Mutating a minibinder against a Bacillus heme-degrading monooxygenase

The target is a heme-degrading monooxygenase from Bacillus: MIIVNNQVRVEKGSADHLVKRFNKQGQVEFMEGFLGMEVWVTQQTTDYDEVTIHTRWNRKEDFVNWTKSQAFGDAHAHGKAKPEGLLKNKITYYEVQVTRPALQKKKA

The starting design is an 80-residue minibinder: MTREEVEEAVRRSPRLRRLLIRLLFWLGGEVELENGREVNAADLDADEDDPDSPEPVDVAIAAVVQFYEILEPHVRRALQ

This is the structural model for those sequences.
């Protein structure tokens, strides 16, 4: 499993606007190999806000196929694709080595 | 499209430059210019009168050179 984190630094006070852009279903949810996404807001920052767009994929090729797709272009090329107050972004790739899912206790 | 065809189309079309720069943000945002300067997509919102501001055409060309396989389908579709 591959994780792709797009870490976006914005001017202080601007995180909510970026978070709201992702509070709805897009086309990526139907892509082959897509396992899910979350949007994270970094806590305890002082001079900026930081939002991470976190996506999970079966294989790196599945992420790359998405970036080549019309769905990717449609989602990212329209209007003002950049968030307001954008200061910087960085994408980091992770290969998941170990997963330990939560379990439920047996019913009595 | 060949690499040369993509680069030529980008040099002739401000619209393609804007498209590629928007896509670059979501691909990691960073490219290396011919002078060795690393540029993030955020730097393109700098004042155009700033001598440190990168030229959009130079950034878009660097993007298609470095992300050709990903960006060529978007250029090809935009020209159809």

The site combines a helical stretch of the target around T67 to H76, the loop that follows, and a strand carrying N89. From the binder's second helix, L23, W26 and L27 meet an aromatic patch formed by target F22, F72 and H76, while F25 lies against target P83, L86 and N89. The third helix runs past target T67, K68 and Q70, and a binder loop reaches target K82 and L86. All structures and effects on binding here are computed estimates, and none has been measured. Each step mutates the parent, meaning the best design so far.

The G29->H + A42->Q variant is predicted to be a weaker binder than the parent. Both positions lie in binder loops, where G29 grazes target N89 and A42 rests on target L86. Larger polar side chains may fit poorly there, but the variant has no reliable pose in which to check that.

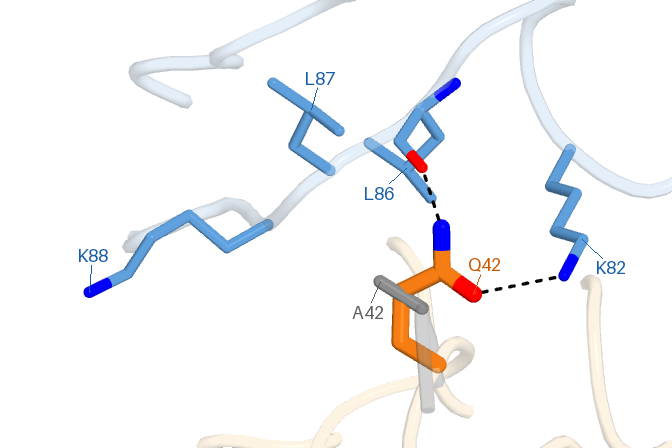
Binder A42->Q beside target K82, L86, L87 and K88, with the old side chain gray, the new one orange and target residues blue. Dashes in these pictures mark polar contacts in a single prediction; the text goes by what most predictions agree on, which may be fewer bonds.

With A41->Q + R77->T, the parent is expected to remain by far the better binder. Loop residue A41 only brushes target K82, whereas R77, on the third helix, hydrogen bonds to the backbone of target K68 and leans on Q70. Threonine probably lacks the reach for that bond, though the variant's placement is uncertain.

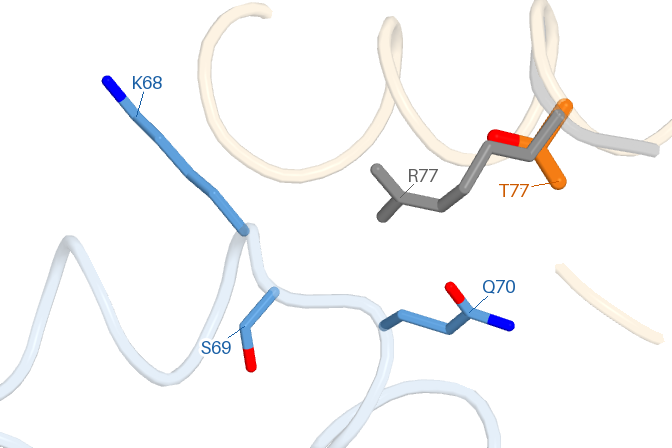
Binder R77->T near target K68, S69 and Q70, with the variant laid onto the parent's pose.

It seems that G29->Q + I70->W + H74->I is very unfavorable to predicted binding. In the parent's third helix, I70 sits against target T67 and H74 hydrogen bonds to that residue's backbone. An isoleucine side chain cannot make this bond, and tryptophan may crowd the helix. No dependable pose emerges, and the loop mutation may also contribute.

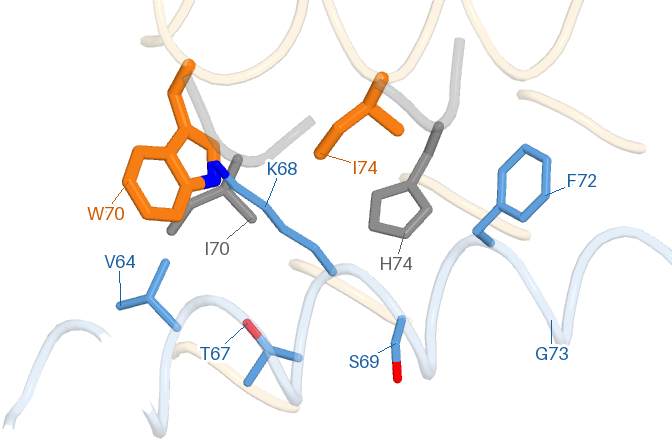
Binder H74->I and I70->W by target V64, T67, K68 and F72.

Carrying F25->T + N40->W, the binder forms a far weaker modelled interaction than the parent. F25 covers target P83, L86 and N89, and its backbone hydrogen bonds to N89, which binder strand residue N40 just skims. Threonine would remove much of that nonpolar cover while tryptophan adds bulk nearby, an inference from the parent alone because the variant cannot be placed reliably.

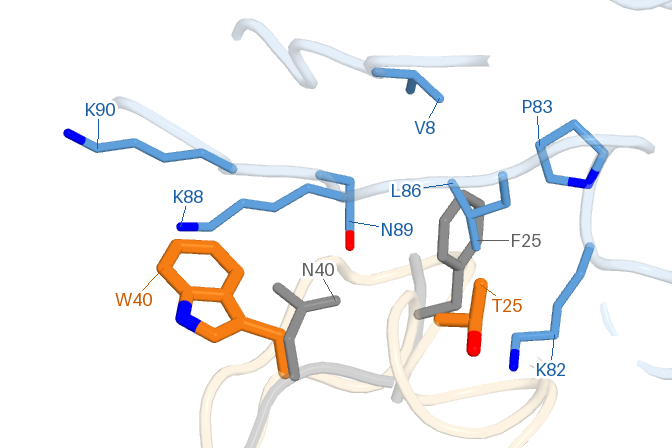
Binder F25->T and N40->W near target P83, L86 and N89, with the variant overlaid on the parent's pose.

The R22->I + F25->N + L27->V variant is computed to bind much more weakly than the parent. All three positions lie on the second helix. R22 hydrogen bonds to the backbone of target A77 and G79, and L27 touches target T67 and F72. The new pose is unresolved, but losing the F25 ring and placing two beta-branched residues in a helix are both plausible costs.

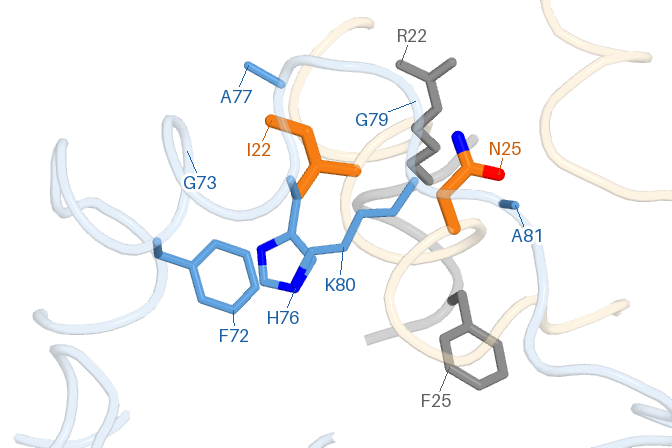
Binder R22->I and F25->N, with target F72, H76, A77, G79 and A81.

If W26->V + D45->Q + R77->Q goes ahead, the parent is predicted to be roughly matched, so the starting design stays. W26 contacts target F22 and H76, while valine meets F72 and H76 in a shifted pose. The two glutamines hardly reach target K82 and K68, and binder L19 and R22 let go of target A77. In exchange, binder L27 meets target F63, and the backbones of L27 and G28 hydrogen bond to target Y93 and I91, respectively. These gains may offset the losses.

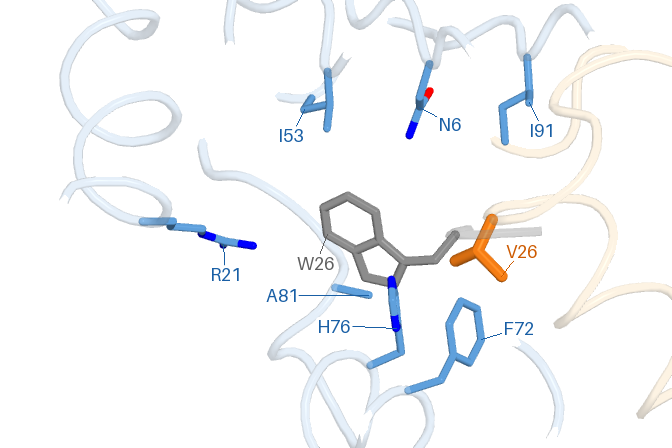
Binder W26->V among target N6, I53, F72 and H76.

Placed in the parent, I70->L + A78->E appears unfavorable to computed binding. On the third helix, I70 touches target T67 and A78 has no persistent partner. Leucine's different branching may suit the spot less well, but without a trustworthy pose the contacts do not settle the cause.

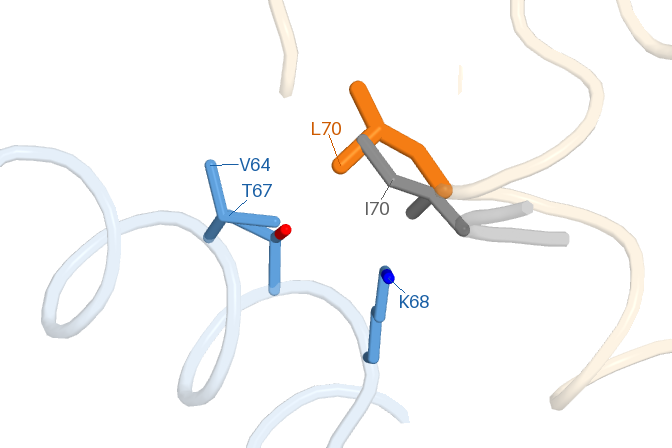
Binder I70->L next to target V64, T67 and K68.

With R22->Y + P54->E + H74->S, the binder's predicted interaction is weaker than the parent's. The step replaces two side chains that hydrogen bond to the target backbone, R22 at A77 and G79 and H74 at T67, while P54 makes no steady contact. Serine may be too short to stand in for histidine, although the variant's pose is uncertain.

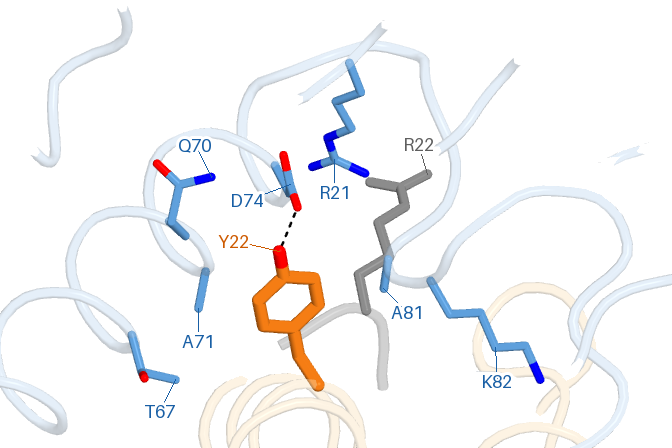
Binder R22->Y, with target R21, T67, Q70, D74 and A81.

The R22->S + D45->S variant is predicted to be a stronger binder, and it becomes the parent. S22 keeps contact with target A81 but gives up arginine's hydrogen bonds, and loop residue 45 loses its contact with target K82. Those losses do not explain a gain. Perhaps a small residue lets the second helix settle against the target loop, but neither serine is tested alone.

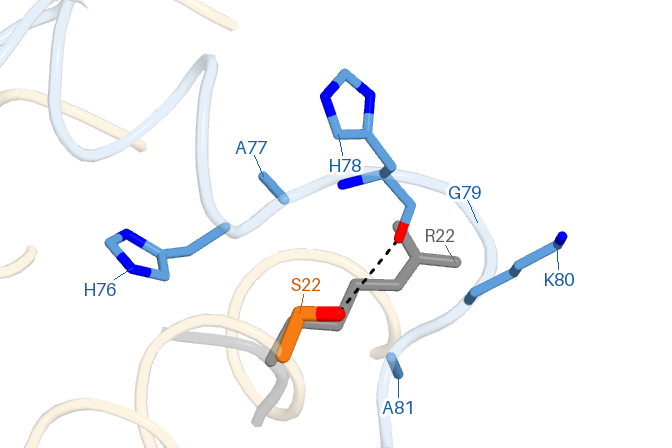
Binder R22->S beside target H76, A77, G79 and A81.

If L23->M + A42->V + L44->M is made, the new parent is expected to stay the better binder. M23 keeps target F72 and H76 and trades A77 for G73. In the binder loop, V42 extends from target L86 to L87 and K88, and residue 44 retains its backbone hydrogen bond to target K82. Elsewhere, binder R77 loses a bond to the backbone of target S69, which may matter. Added contact does not guarantee a better fit.

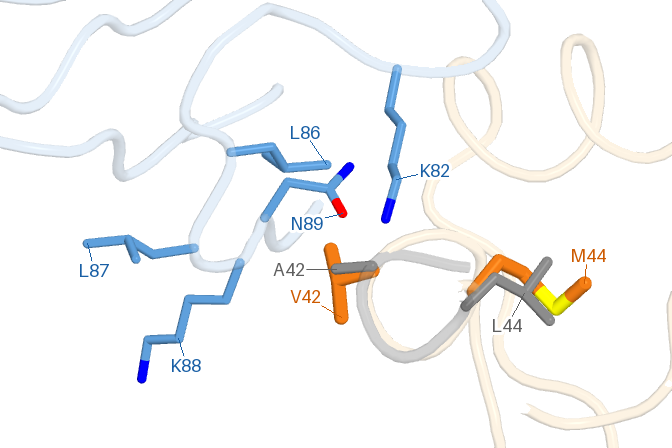
Binder A42->V and L44->M along target K82, L86, L87 and K88.

It seems that F25->M + N40->Q + R77->N is strongly unfavorable to modelled binding. In the parent, F25 nestles among target V8, P83, L86 and N89, N40 lightly touches N89, and R77 bonds to the backbone of target K68 and S69. No convincing pose results. Methionine may be a poor substitute for the flat ring, and asparagine lacks arginine's reach.

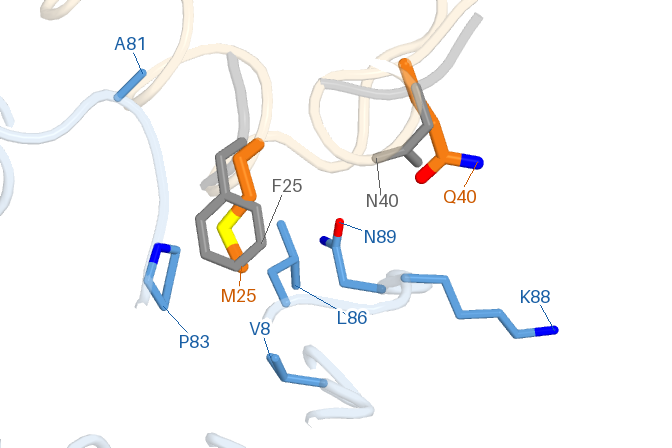
Binder F25->M and N40->Q near target V8, P83, L86 and N89.

Carrying E69->D + I70->L on its third helix, the binder is predicted to hold the target more weakly than the parent does. Residue 69 only grazes target K68 in either form, while L70 keeps K68 but loses T67. Binder L27 also loses target F72, though W26 gains a hydrogen bond to target H76. Leucine at 70 has now appeared in two losing variants, which suggests a poorer fit without isolating it.

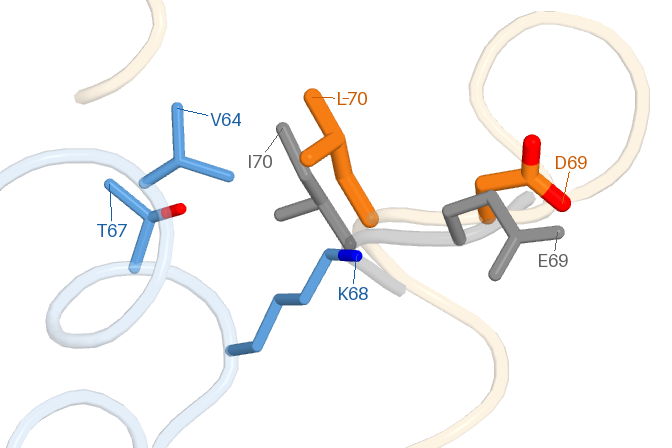
Binder I70->L and E69->D by target V64, T67 and K68.

The L23->M + P56->F + I70->R variant is computed to bind more strongly than the parent and is carried forward. M23 stays on target F72 and H76 but leaves A77, and residue 70 moves from target T67 and K68 to V64. Binder L19 and S22 pick up target H76 as W26 loses it. F56 has no steady target contact, though replacing proline could help the third helix. Since M23 also appeared in a losing step, the gain may depend on its companions.

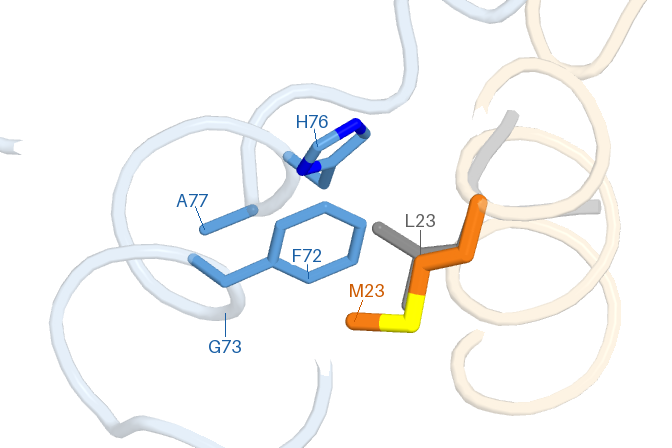
Binder L23->M against target F72, G73, H76 and A77.

Should F25->W + A46->I + H74->D go ahead, the parent is expected to be much the better binder. F25 now sits among target N6, V8, I53, P83 and N89, where tryptophan may be too large. Loop residue A46 touches target G79, and H74 bonds to the backbone of target T67 while contacting K68 and F72. Aspartate would normally be unable to donate such a bond, but the variant gives no reliable pose to examine.

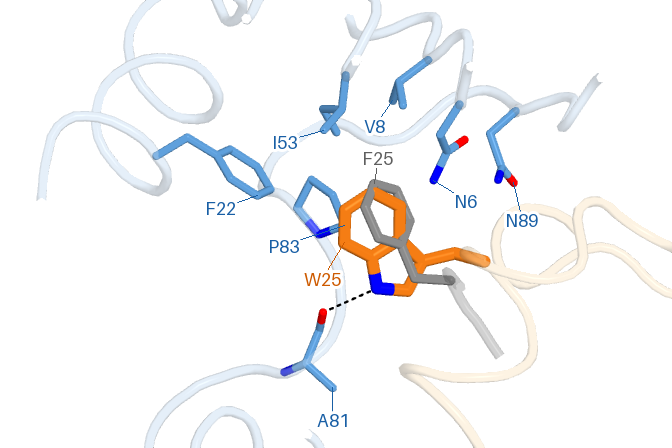
Binder F25->W among target N6, V8, F22, I53, P83 and N89.

Placed in the parent, A46->P + F67->Y appears favorable to predicted binding, and both mutations are kept. Residue 46 leaves target G79 and just brushes K80 and K82, while binder S45 gains contact with K82. Residue 67, on the third helix, has no lasting target contact before or after. Proline may stiffen the loop in a useful shape, though an indirect effect of tyrosine is also possible.

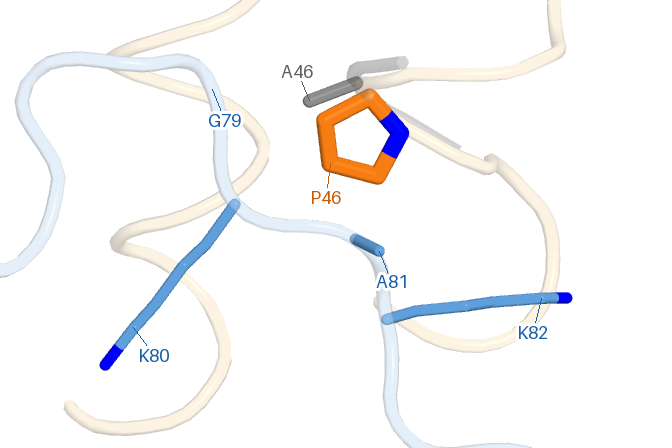
Binder A46->P beside target G79, K80, A81 and K82.

With S22->R + M23->L + R70->I, which restores three starting residues, the binder's modelled interaction is far weaker than the parent's. Binder R22, L23 and L19 return to target A77, and F25 loses its packing and backbone hydrogen bond with target N6. I70 touches target T67, whereas the parent's R70 lies along target V64 and K68 and hydrogen bonds to Y93. Together, the three parent residues probably support a better seating of both helices.

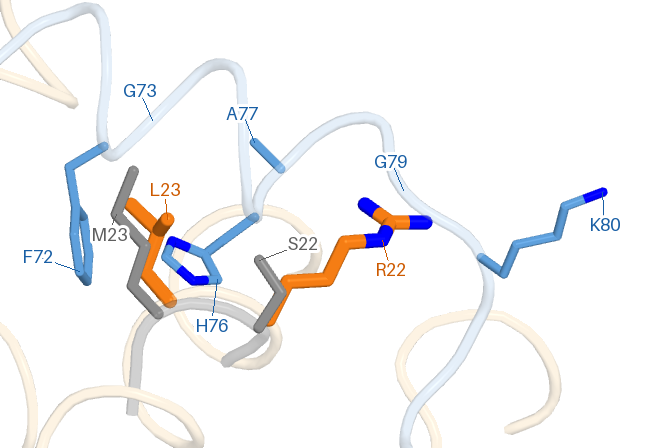
Binder M23->L and S22->R near target F72, H76, A77 and G79.

The best design therefore carries R22->S + L23->M + D45->S + A46->P + P56->F + F67->Y + I70->R. It is predicted to bind far better than the start, with a confidently modelled interface.

Its sequence is: MTREEVEEAVRRSPRLRRLLISMLFWLGGEVELENGREVNAADLSPDEDDPDSPEFVDVAIAAVVQYYERLEPHVRRALQ

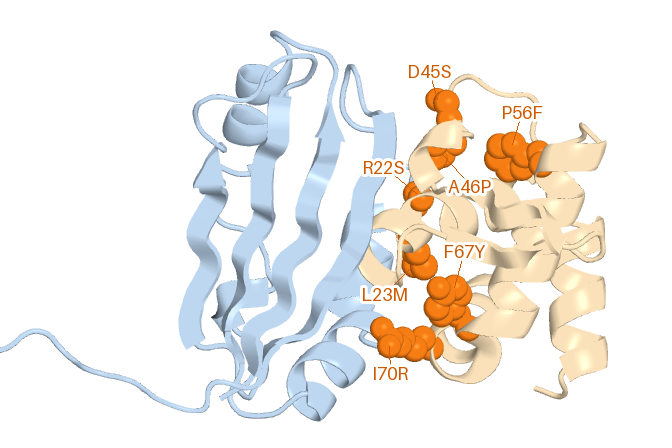
The final complex, with the target pale blue, the binder pale orange and side chains that differ from the start as orange spheres.

The predictions favor a nonpolar, aromatic center on the binder's second helix. F25 lies against target N6, V8, F22, I53 and N89, with backbone hydrogen bonds to both asparagines. W26 meets target N6, F22, I53, F63, W66 and F72, flanked by M23 on target F72 and H76 and L27 on T67. Every variant replacing F25 fares far worse, whereas the one replacing W26 holds level in a shifted pose. At binder position 22, small serine is preferred in the combinations tried.

On the third helix, the predictions favor side chains that both pack and donate hydrogen bonds: R70 to target Y93, H74 to the backbone of target T67, and R77 to that of K68. The binder loop facing target K82 and L86 does best with compact residues, namely A42, S45 and P46. They argue against replacing F25 or H74, enlarging A42, or putting leucine or tryptophan at binder position 70. Because every step combines mutations, these preferences are best used together, with the share of any single residue left uncertain.